# Recognizing a loop and its flanking helix on a PTS EIIB domain

A site that combines exposed backbone with nonpolar side chains poses two chemical problems at once. A binder must replace the hydrogen bonds that polar groups lose when water leaves, and it must fit closely against the greasy surface beside them. The target here, a PTS EIIB type-2 domain-containing protein from Helcococcus, presents such a site where several loops meet a helix. The binder is a helical miniprotein of 66 residues.

Target sequence: MKVLVCCANGAGTSMFMAQKVKQALKDLNIEAEVKHTSLSEGKNTSRNYDLVVCSTAFEKNFEDVKKLGVKVIGIRNILSVDEIKMKASEAGL

Starting binder: PSEDVRDYVRQAQRLADAAARLAAGGESDDPDTPMVRSVNEQGMSLAEIVSALRADIRIALELDAS

Folding the sequences together gives this model.
Amino acid sequence: MKVLVCCANGAGTSMFMAQKVKQALKDLNIEAEVKHTSLSEGKNTSRNYDLVVCSTAFEKNFEDVKKLGVKVIGIRNILSVDEIKMKASEAGL
Amino acid sequence: PSEDVRDYVRQAQRLADAAARLAAGGESDDPDTPMVRSVNEQGMSLAEIVSALRADIRIALELDAS
């Protein structure tokens, strides 16, 4: 499974979030390749991924991507493994 | 700013503050410090971590205002 984690510049919060996403998916027994990038590159490359993860602050930036059928989850507590697991389960993973 | 952006900025600032304290030679029981150390060990300097988090905050606020 290919997962993309996005923040504004690609080297800030998404590095921290990617660590938490890796842990959350591991806890769910989901094998995943997790990468991180900027919002702009993420919107351009999201079709190559099974899941996009971002902060709820950026969910609106992915509305067009969602319309193309890409799964996008927004995390409010960006360092919360429990929230990531919950949101992933709600998205059908 | 919206509630989601305020929450995000608060969280990013908390991480930036932890990175700045660690860069200044501070040792603390701060629960964010182990995560900052982990990113630092992946090859980002503490100064780069602070700068990247502050840039994230600036861009998030700019996007919310537009």

All structures and changes in binding described here come from prediction, not experiment. Each round makes mutations in the parent, meaning the best binder so far.

## 1. L15I, Q42H and D64T

Binder Leu15, on helix 1, lies against target Phe16 and Leu79. Binder Gln42 grazes target Met15 and Gln19, while binder Asp64 has no lasting contact. With L15I, Q42H and D64T, the binder is predicted to bind about as strongly as the parent, which is retained.

Ile15 keeps both partners, His42 has none, and Thr64 brushes target Ala57. Some helix 2 contacts disappear, including a hydrogen bond from binder Ser38 to target Gln19, with no evident net cost.

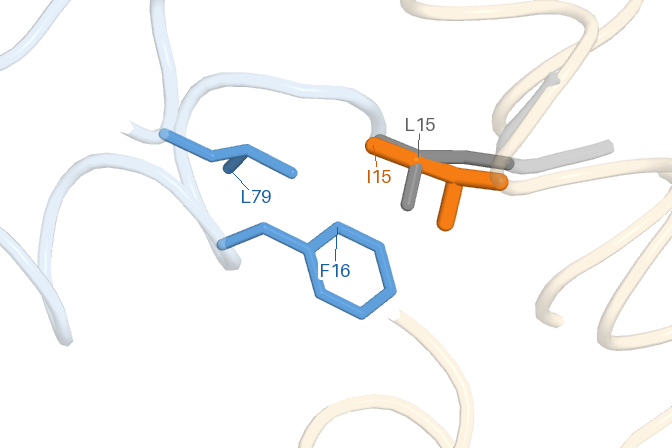
L15I beside target Phe16 and Leu79, with the old side chain gray, the new one orange and target residues blue. These views use one predicted model apiece and draw its polar contacts as dashes; the text counts only contacts that most of the models share.

## 2. D4E

D4E lengthens binder Asp4, which touches target Thr56 and Ala57 and hydrogen-bonds to the threonine. The variant's predicted affinity is maintained, and the parent stays.

Glu4 touches the same residues without the hydrogen bond, suggesting that this bond is worth little more than one to water.

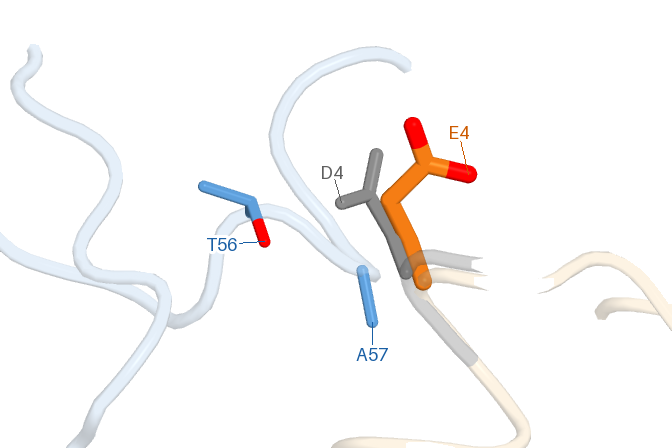
D4E with target Thr56 and Ala57.

## 3. L15F and V39N

L15F enlarges the binder leucine beside target Phe16 and Leu79, and V39N puts an amide in place of the helix 2 valine that meets target Met15 and Phe16. Compared with the parent, the variant's modelled binding is judged worse, and it is set aside.

Phe15 additionally reaches target Ile78, but Asn39 loses target Met15, and binder Val36 and Ile49 lose target Phe16. A polar group on a nonpolar patch could be responsible, as could crowding by the new ring.

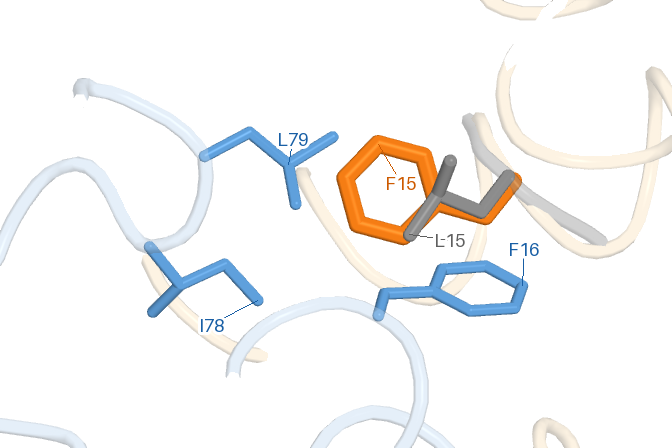
L15F with target Phe16, Ile78 and Leu79.

## 4. A16V, V39I and A52N

Binder Ala16 has no regular partner, while binder Val39 covers target Met15 and Phe16. On helix 3, binder Ala52 touches target Ala11 and hydrogen-bonds through its backbone to target Asn9. After A16V, V39I and A52N, the modelled interface is plausibly more stable, and this variant becomes the parent.

Ile39 keeps valine's contacts and extends to target Gln19. Asn52 repeats alanine's contacts, and Val16 stays off the interface. Fuller nonpolar coverage by isoleucine is an attractive explanation, although the mutations' contributions cannot be separated.

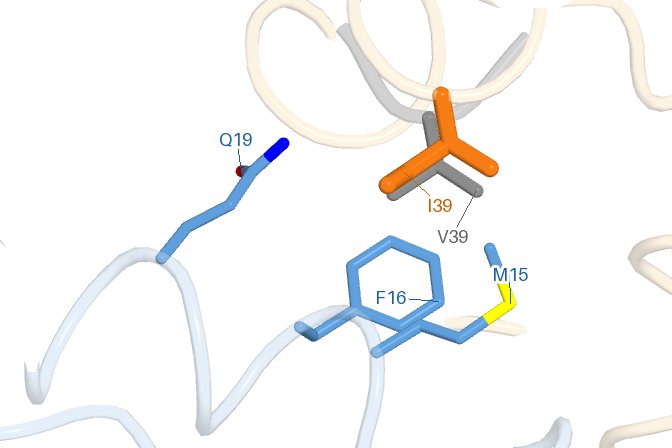
V39I with target Met15, Phe16 and Gln19.

## 5. D56Y

Binder Asp56 nestles against target Cys7, Ala8 and Gly12, hydrogen-bonding to the backbone of Ala8 and to both backbone and side chain of target Thr13. With D56Y, the binder is predicted to bind far more weakly than the parent, and the mutation is dropped.

The variant cannot be placed reliably on the target. EIIB domains carry a phosphoryl group on a cysteine, so this loop may be suited to an anion. A compact carboxylate would satisfy it in a way that a bulky, neutral phenol probably cannot.

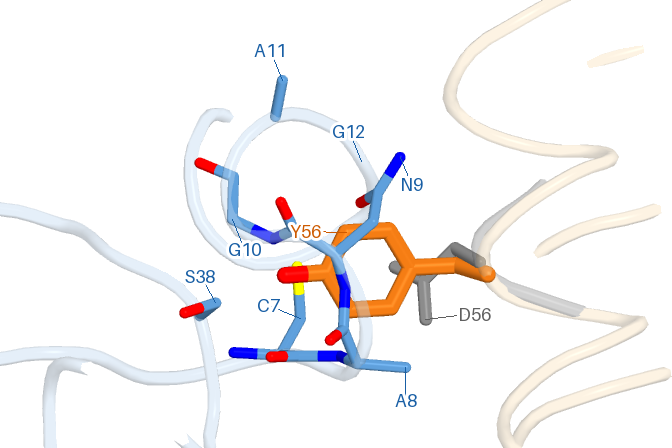
D56Y overlaid on the parent's pose, beside the target segment from Cys7 to Gly12.

## 6. V16A, N52L and I59T

V16A restores alanine at a binder position off the interface. N52L replaces the asparagine beside target Asn9 and Ala11, and I59T the isoleucine resting on target Ala8 and Asn9. The variant's computed affinity decreases, so the parent stands.

Leu52 preserves the contacts at its position, but Thr59 loses target Asn9, and binder Ser38 loses its bond to target Gln19. Thinner coverage of the loop may contribute, though any of these mutations could carry the cost.

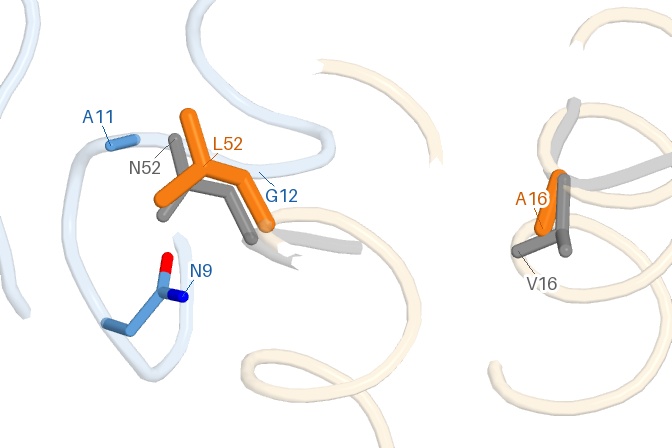
N52L and V16A, with target Asn9, Ala11 and Gly12.

## 7. M35N and L46P

M35N shortens the binder methionine lying across target Phe16, Lys20 and Leu79, while L46P alters a helix 3 residue with no persistent target contact. The variant's predicted binding is judged better, and both mutations are carried forward.

Asn35 gives up target Leu79, still touches Phe16 and now hydrogen-bonds to Lys20. Binder Gln42 also gains a bond to target Gln19. An amide plausibly suits this polar rim, but proline near the start of helix 3 might also help by restricting the backbone.

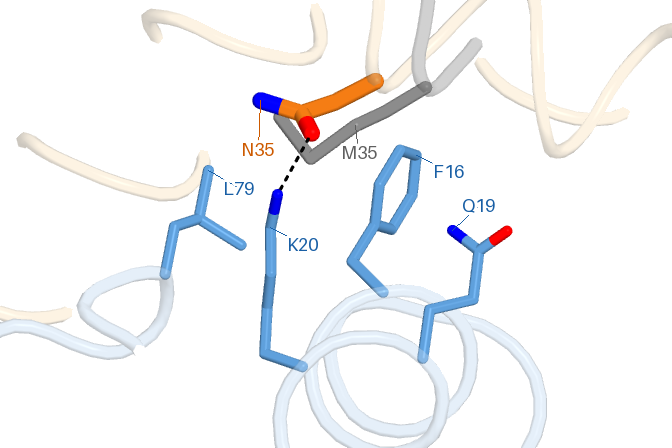
M35N with target Phe16, Gln19, Lys20 and Leu79.

## 8. A47R

A47R introduces a long cation at binder Ala47, which does not engage the target. The computed interface is plausibly as stable as before, and the parent is kept.

Arg47 finds no target partner either, and its charge probably remains in water.

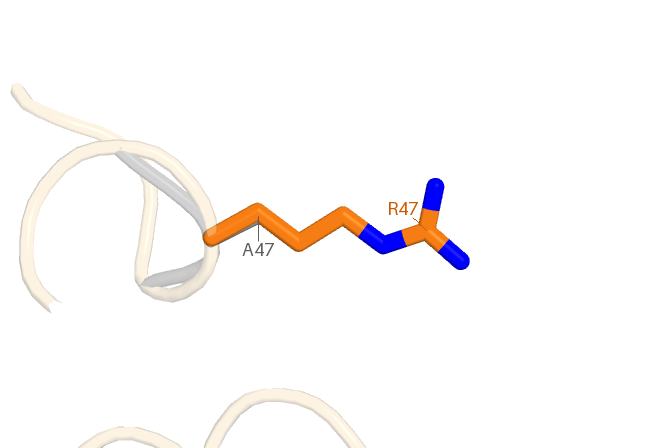
A47R, with no target residue near enough to be drawn.

## 9. V5L, M44K and D56Y

Binder Val5 skims target Ala57, binder Met44 reaches from a loop to target Met15, and binder Asp56 bonds to target Ala8 and Thr13. With V5L, M44K and D56Y, the binder is expected to bind much more weakly than the parent and is discarded.

No dependable bound arrangement emerges. D56Y had the same effect alone in round 5, so this result says little about its companions.

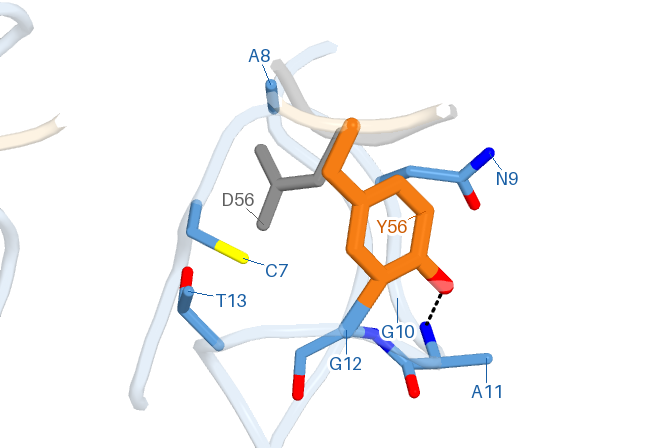
D56Y with the target segment from Cys7 to Thr13.

## 10. Q42N and N52D

Q42N shortens the binder glutamine that hydrogen-bonds to target Gln19, and N52D places a charge beside target Asn9 and Ala11. Predicted affinity falls, and neither mutation is kept.

Asn42 only brushes target Gln19, while Asp52 retains the earlier contacts. The lost bond may matter, or a second carboxylate may be unfavorable one helical turn from binder Asp56.

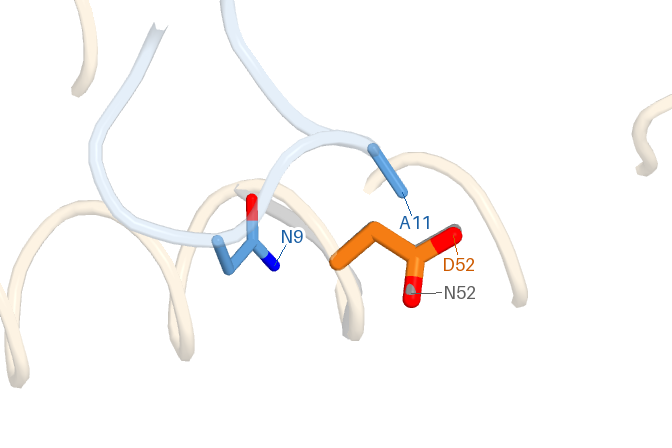
N52D with target Asn9 and Ala11.

## 11. N52R and D56N

N52R puts arginine beside target Asn9 and Ala11, and D56N converts the binder carboxylate held by target Ala8 and Thr13 into an amide. Modelled binding is judged far worse than that of the parent, which remains in place.

Arg52 keeps its position's contacts. Asn56 bonds to target Asn9 and Thr13, but loses the Ala8 backbone bond and contact with Cys7 and Gly12. Since asparagine is about the size of aspartate, the loop seems to need charge as well as fit, although the arginine may share the blame.

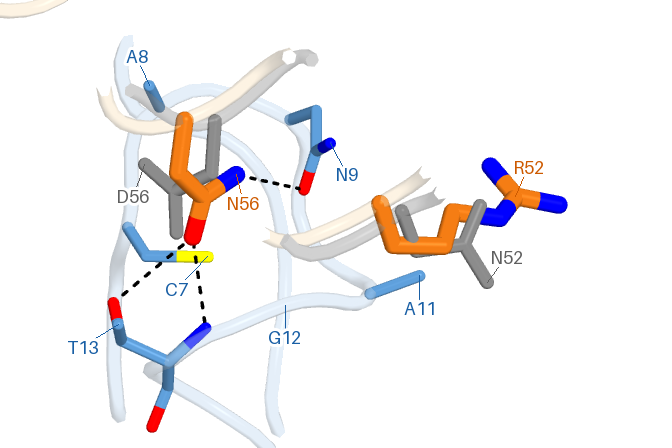
D56N and N52R with target Cys7, Ala8, Asn9, Ala11, Gly12 and Thr13.

## 12. Y8W

Binder Tyr8 sits among target Thr13, Ser55, Ala57, Phe58 and Ile78, hydrogen-bonding to the threonine. After Y8W, the predicted interface is plausibly about as stable as before, and tyrosine is retained.

Trp8 touches the same residues without that bond. Ring packing may matter more than the hydroxyl, or the larger ring may compensate for its loss.

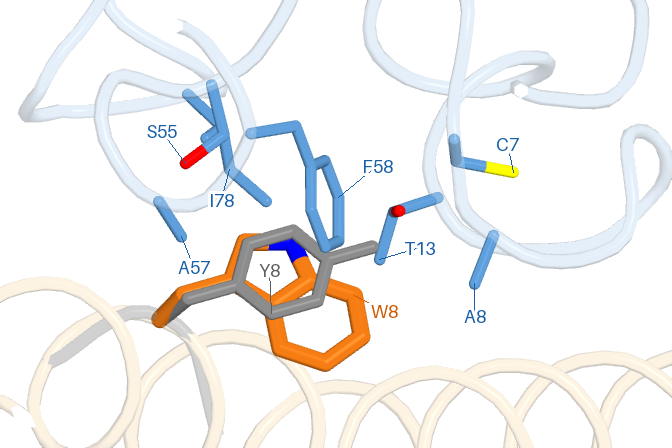
Y8W among target residues including Thr13, Ser55, Ala57, Phe58 and Ile78.

## 13. Y8V, I39G and D56L

Y8V replaces the binder ring beside target Phe58 and Ile78, I39G removes the side chain over target Met15, Phe16 and Gln19, and D56L replaces the acid bonded to target Ala8 and Thr13. This binder is predicted to bind far more weakly than the parent and is not pursued.

Its position on the target is too uncertain to assign contacts. Leucine's side chain cannot accept the loop's hydrogen bonds, which fits the other results at position 56, but reduced packing at 8 and 39 could add to the loss.

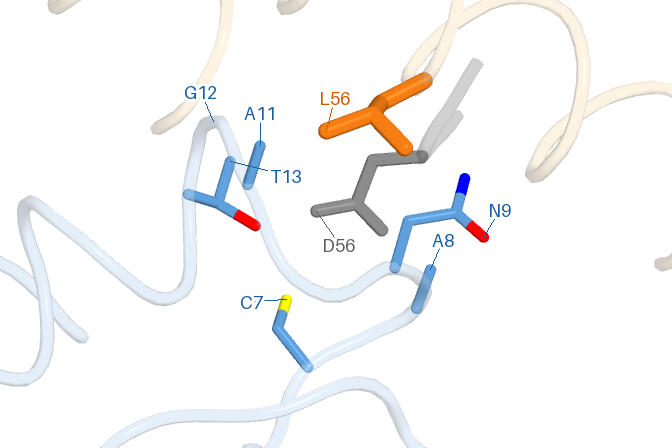
D56L with target Cys7, Ala8, Asn9, Ala11, Gly12 and Thr13.

## 14. D32I

D32I changes binder Asp32, on helix 2, which only just reaches target Leu79. The variant's predicted affinity increases, making it the new parent.

Ile32 settles against that leucine, probably a better match than a carboxylate for a hydrocarbon surface. The gain comes even though binder Leu15 loses target Leu79, binder Val36 loses target Phe16, and binder Gln42 no longer bonds to target Gln19.

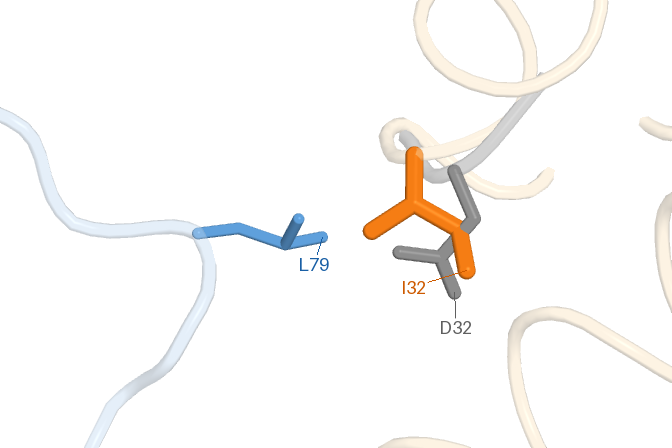
D32I with target Leu79.

## 15. D7W and M44E

D7W replaces the binder aspartate that forms a salt bridge with target Arg76, and M44E the methionine against target Met15. Computed binding is judged equivalent to the parent's, and the pair is not adopted.

Trp7 lies against target Arg76 and hydrogen-bonds to its backbone and to target Asn77, while Glu44 still touches target Met15. Binder Asp4 takes over the salt bridge, which may cushion the exchange.

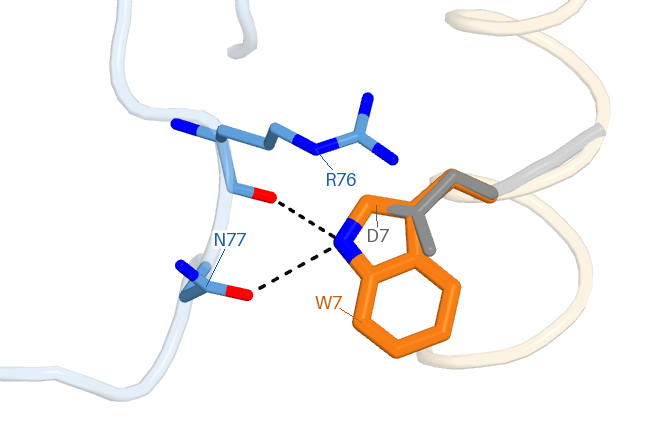
D7W with target Arg76 and Asn77.

## 16. A12N and N52M

A12N enlarges a binder alanine in light contact with target Thr13, and N52M replaces the amide beside target Asn9 and Ala11. The modelled interface is plausibly far less stable, so the parent is unchanged.

Asn12 gains a hydrogen bond to target Thr13, and Met52 keeps the existing contacts. Binder Asp56 loses target Gly12 but gains a bond to the target Asn9 backbone. These contacts do not explain so large a loss, though crowding near Thr13 is one possibility.

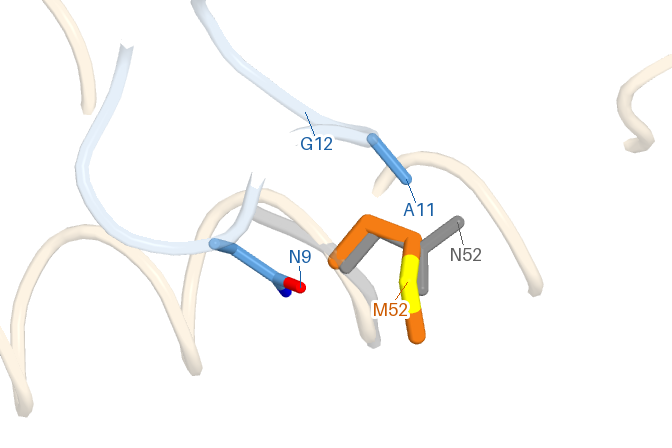
N52M with target Asn9, Ala11 and Gly12.

## 17. D7E, E41A and I59R

Binder Asp7 pairs with target Arg76, binder Glu41 has no consistent partner, and binder Ile59 covers target Ala8 and Asn9. With D7E, E41A and I59R, the binder is expected to bind about as strongly as the parent, which is kept.

Glu7 still touches target Arg76, but the salt bridge again passes to binder Asp4. Arg59 keeps only target Ala8, perhaps through its aliphatic stem. Losing the Asn9 contact is therefore unlikely to explain round 6 by itself.

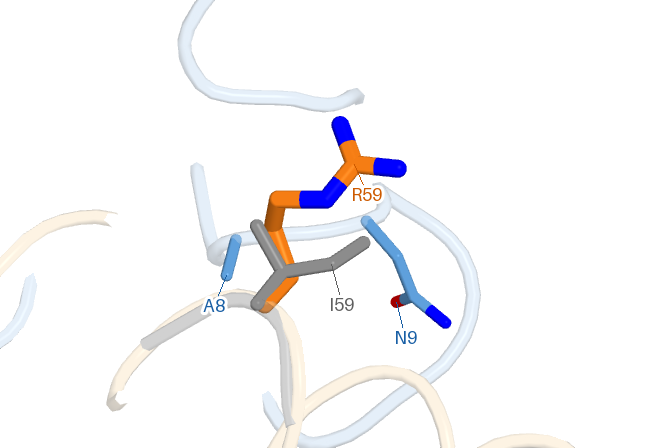
I59R with target Ala8 and Asn9.

## 18. Q11I and I49M

Q11I replaces the binder glutamine that hydrogen-bonds to the backbone of target Arg76 and Ile78, and I49M the isoleucine against target Phe16. Predicted affinity drops sharply, and the variant is rejected.

Ile11 touches target Asn77, Ile78 and Leu79 but forms no hydrogen bonds, while Met49 still meets target Phe16. Covering polar backbone without satisfying it is the likelier cause, although Q11I is not tested alone.

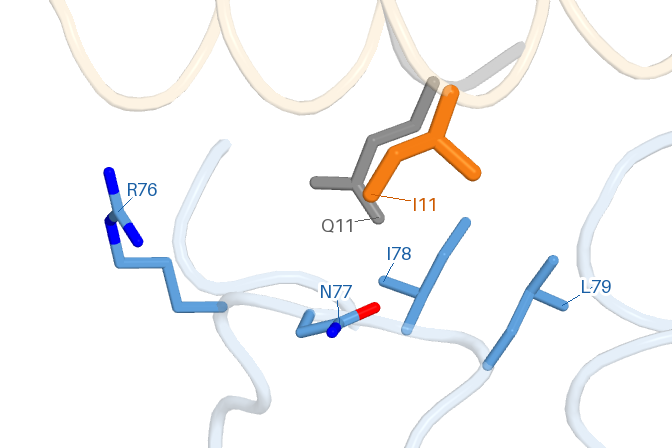
Q11I with target Arg76, Asn77, Ile78 and Leu79.

## What the target wants from a binder

The best design is that of round 14, carrying A16V, D32I, M35N, V39I, L46P and A52N. It is predicted to bind far better than the starting binder, and its interface is modelled with confidence.

Final binder: PSEDVRDYVRQAQRLVDAAARLAAGGESDDPITPNVRSINEQGMSPAEIVSNLRADIRIALELDAS

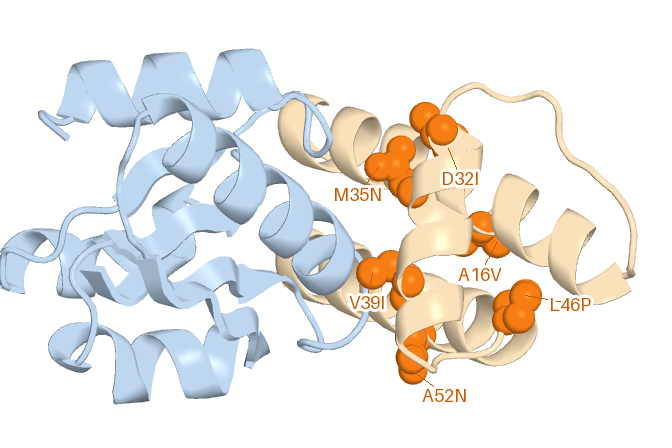
The final complex, with the target pale blue, the binder pale orange and side chains that differ from the start as orange spheres.

The predictions most clearly favor aspartate at binder position 56, hydrogen-bonded to target Ala8 and Thr13. They also favor glutamine at 11, to satisfy the backbone of target Arg76 and Ile78, and accept either tyrosine or tryptophan at 8.

Over the target's nonpolar patch, they favor isoleucine at 32 against Leu79, the only gain traced to a single mutation. Binder Leu15, Ile39, Ile49 and Leu53 surround target Phe16, while binder Asn35 bonds to target Lys20 at the rim. Support for Ile39, Asn35 and Asn52 comes only from combined mutations. Binder positions 4, 7, 44 and 47 appear more permissive.

The predictions argue above all against replacing binder Asp56, even with its amide. With less certainty, they also discourage a nonpolar residue at 11, a larger one at 12, a polar one at 39, and exchanging Asn52 for a bulky or charged side chain.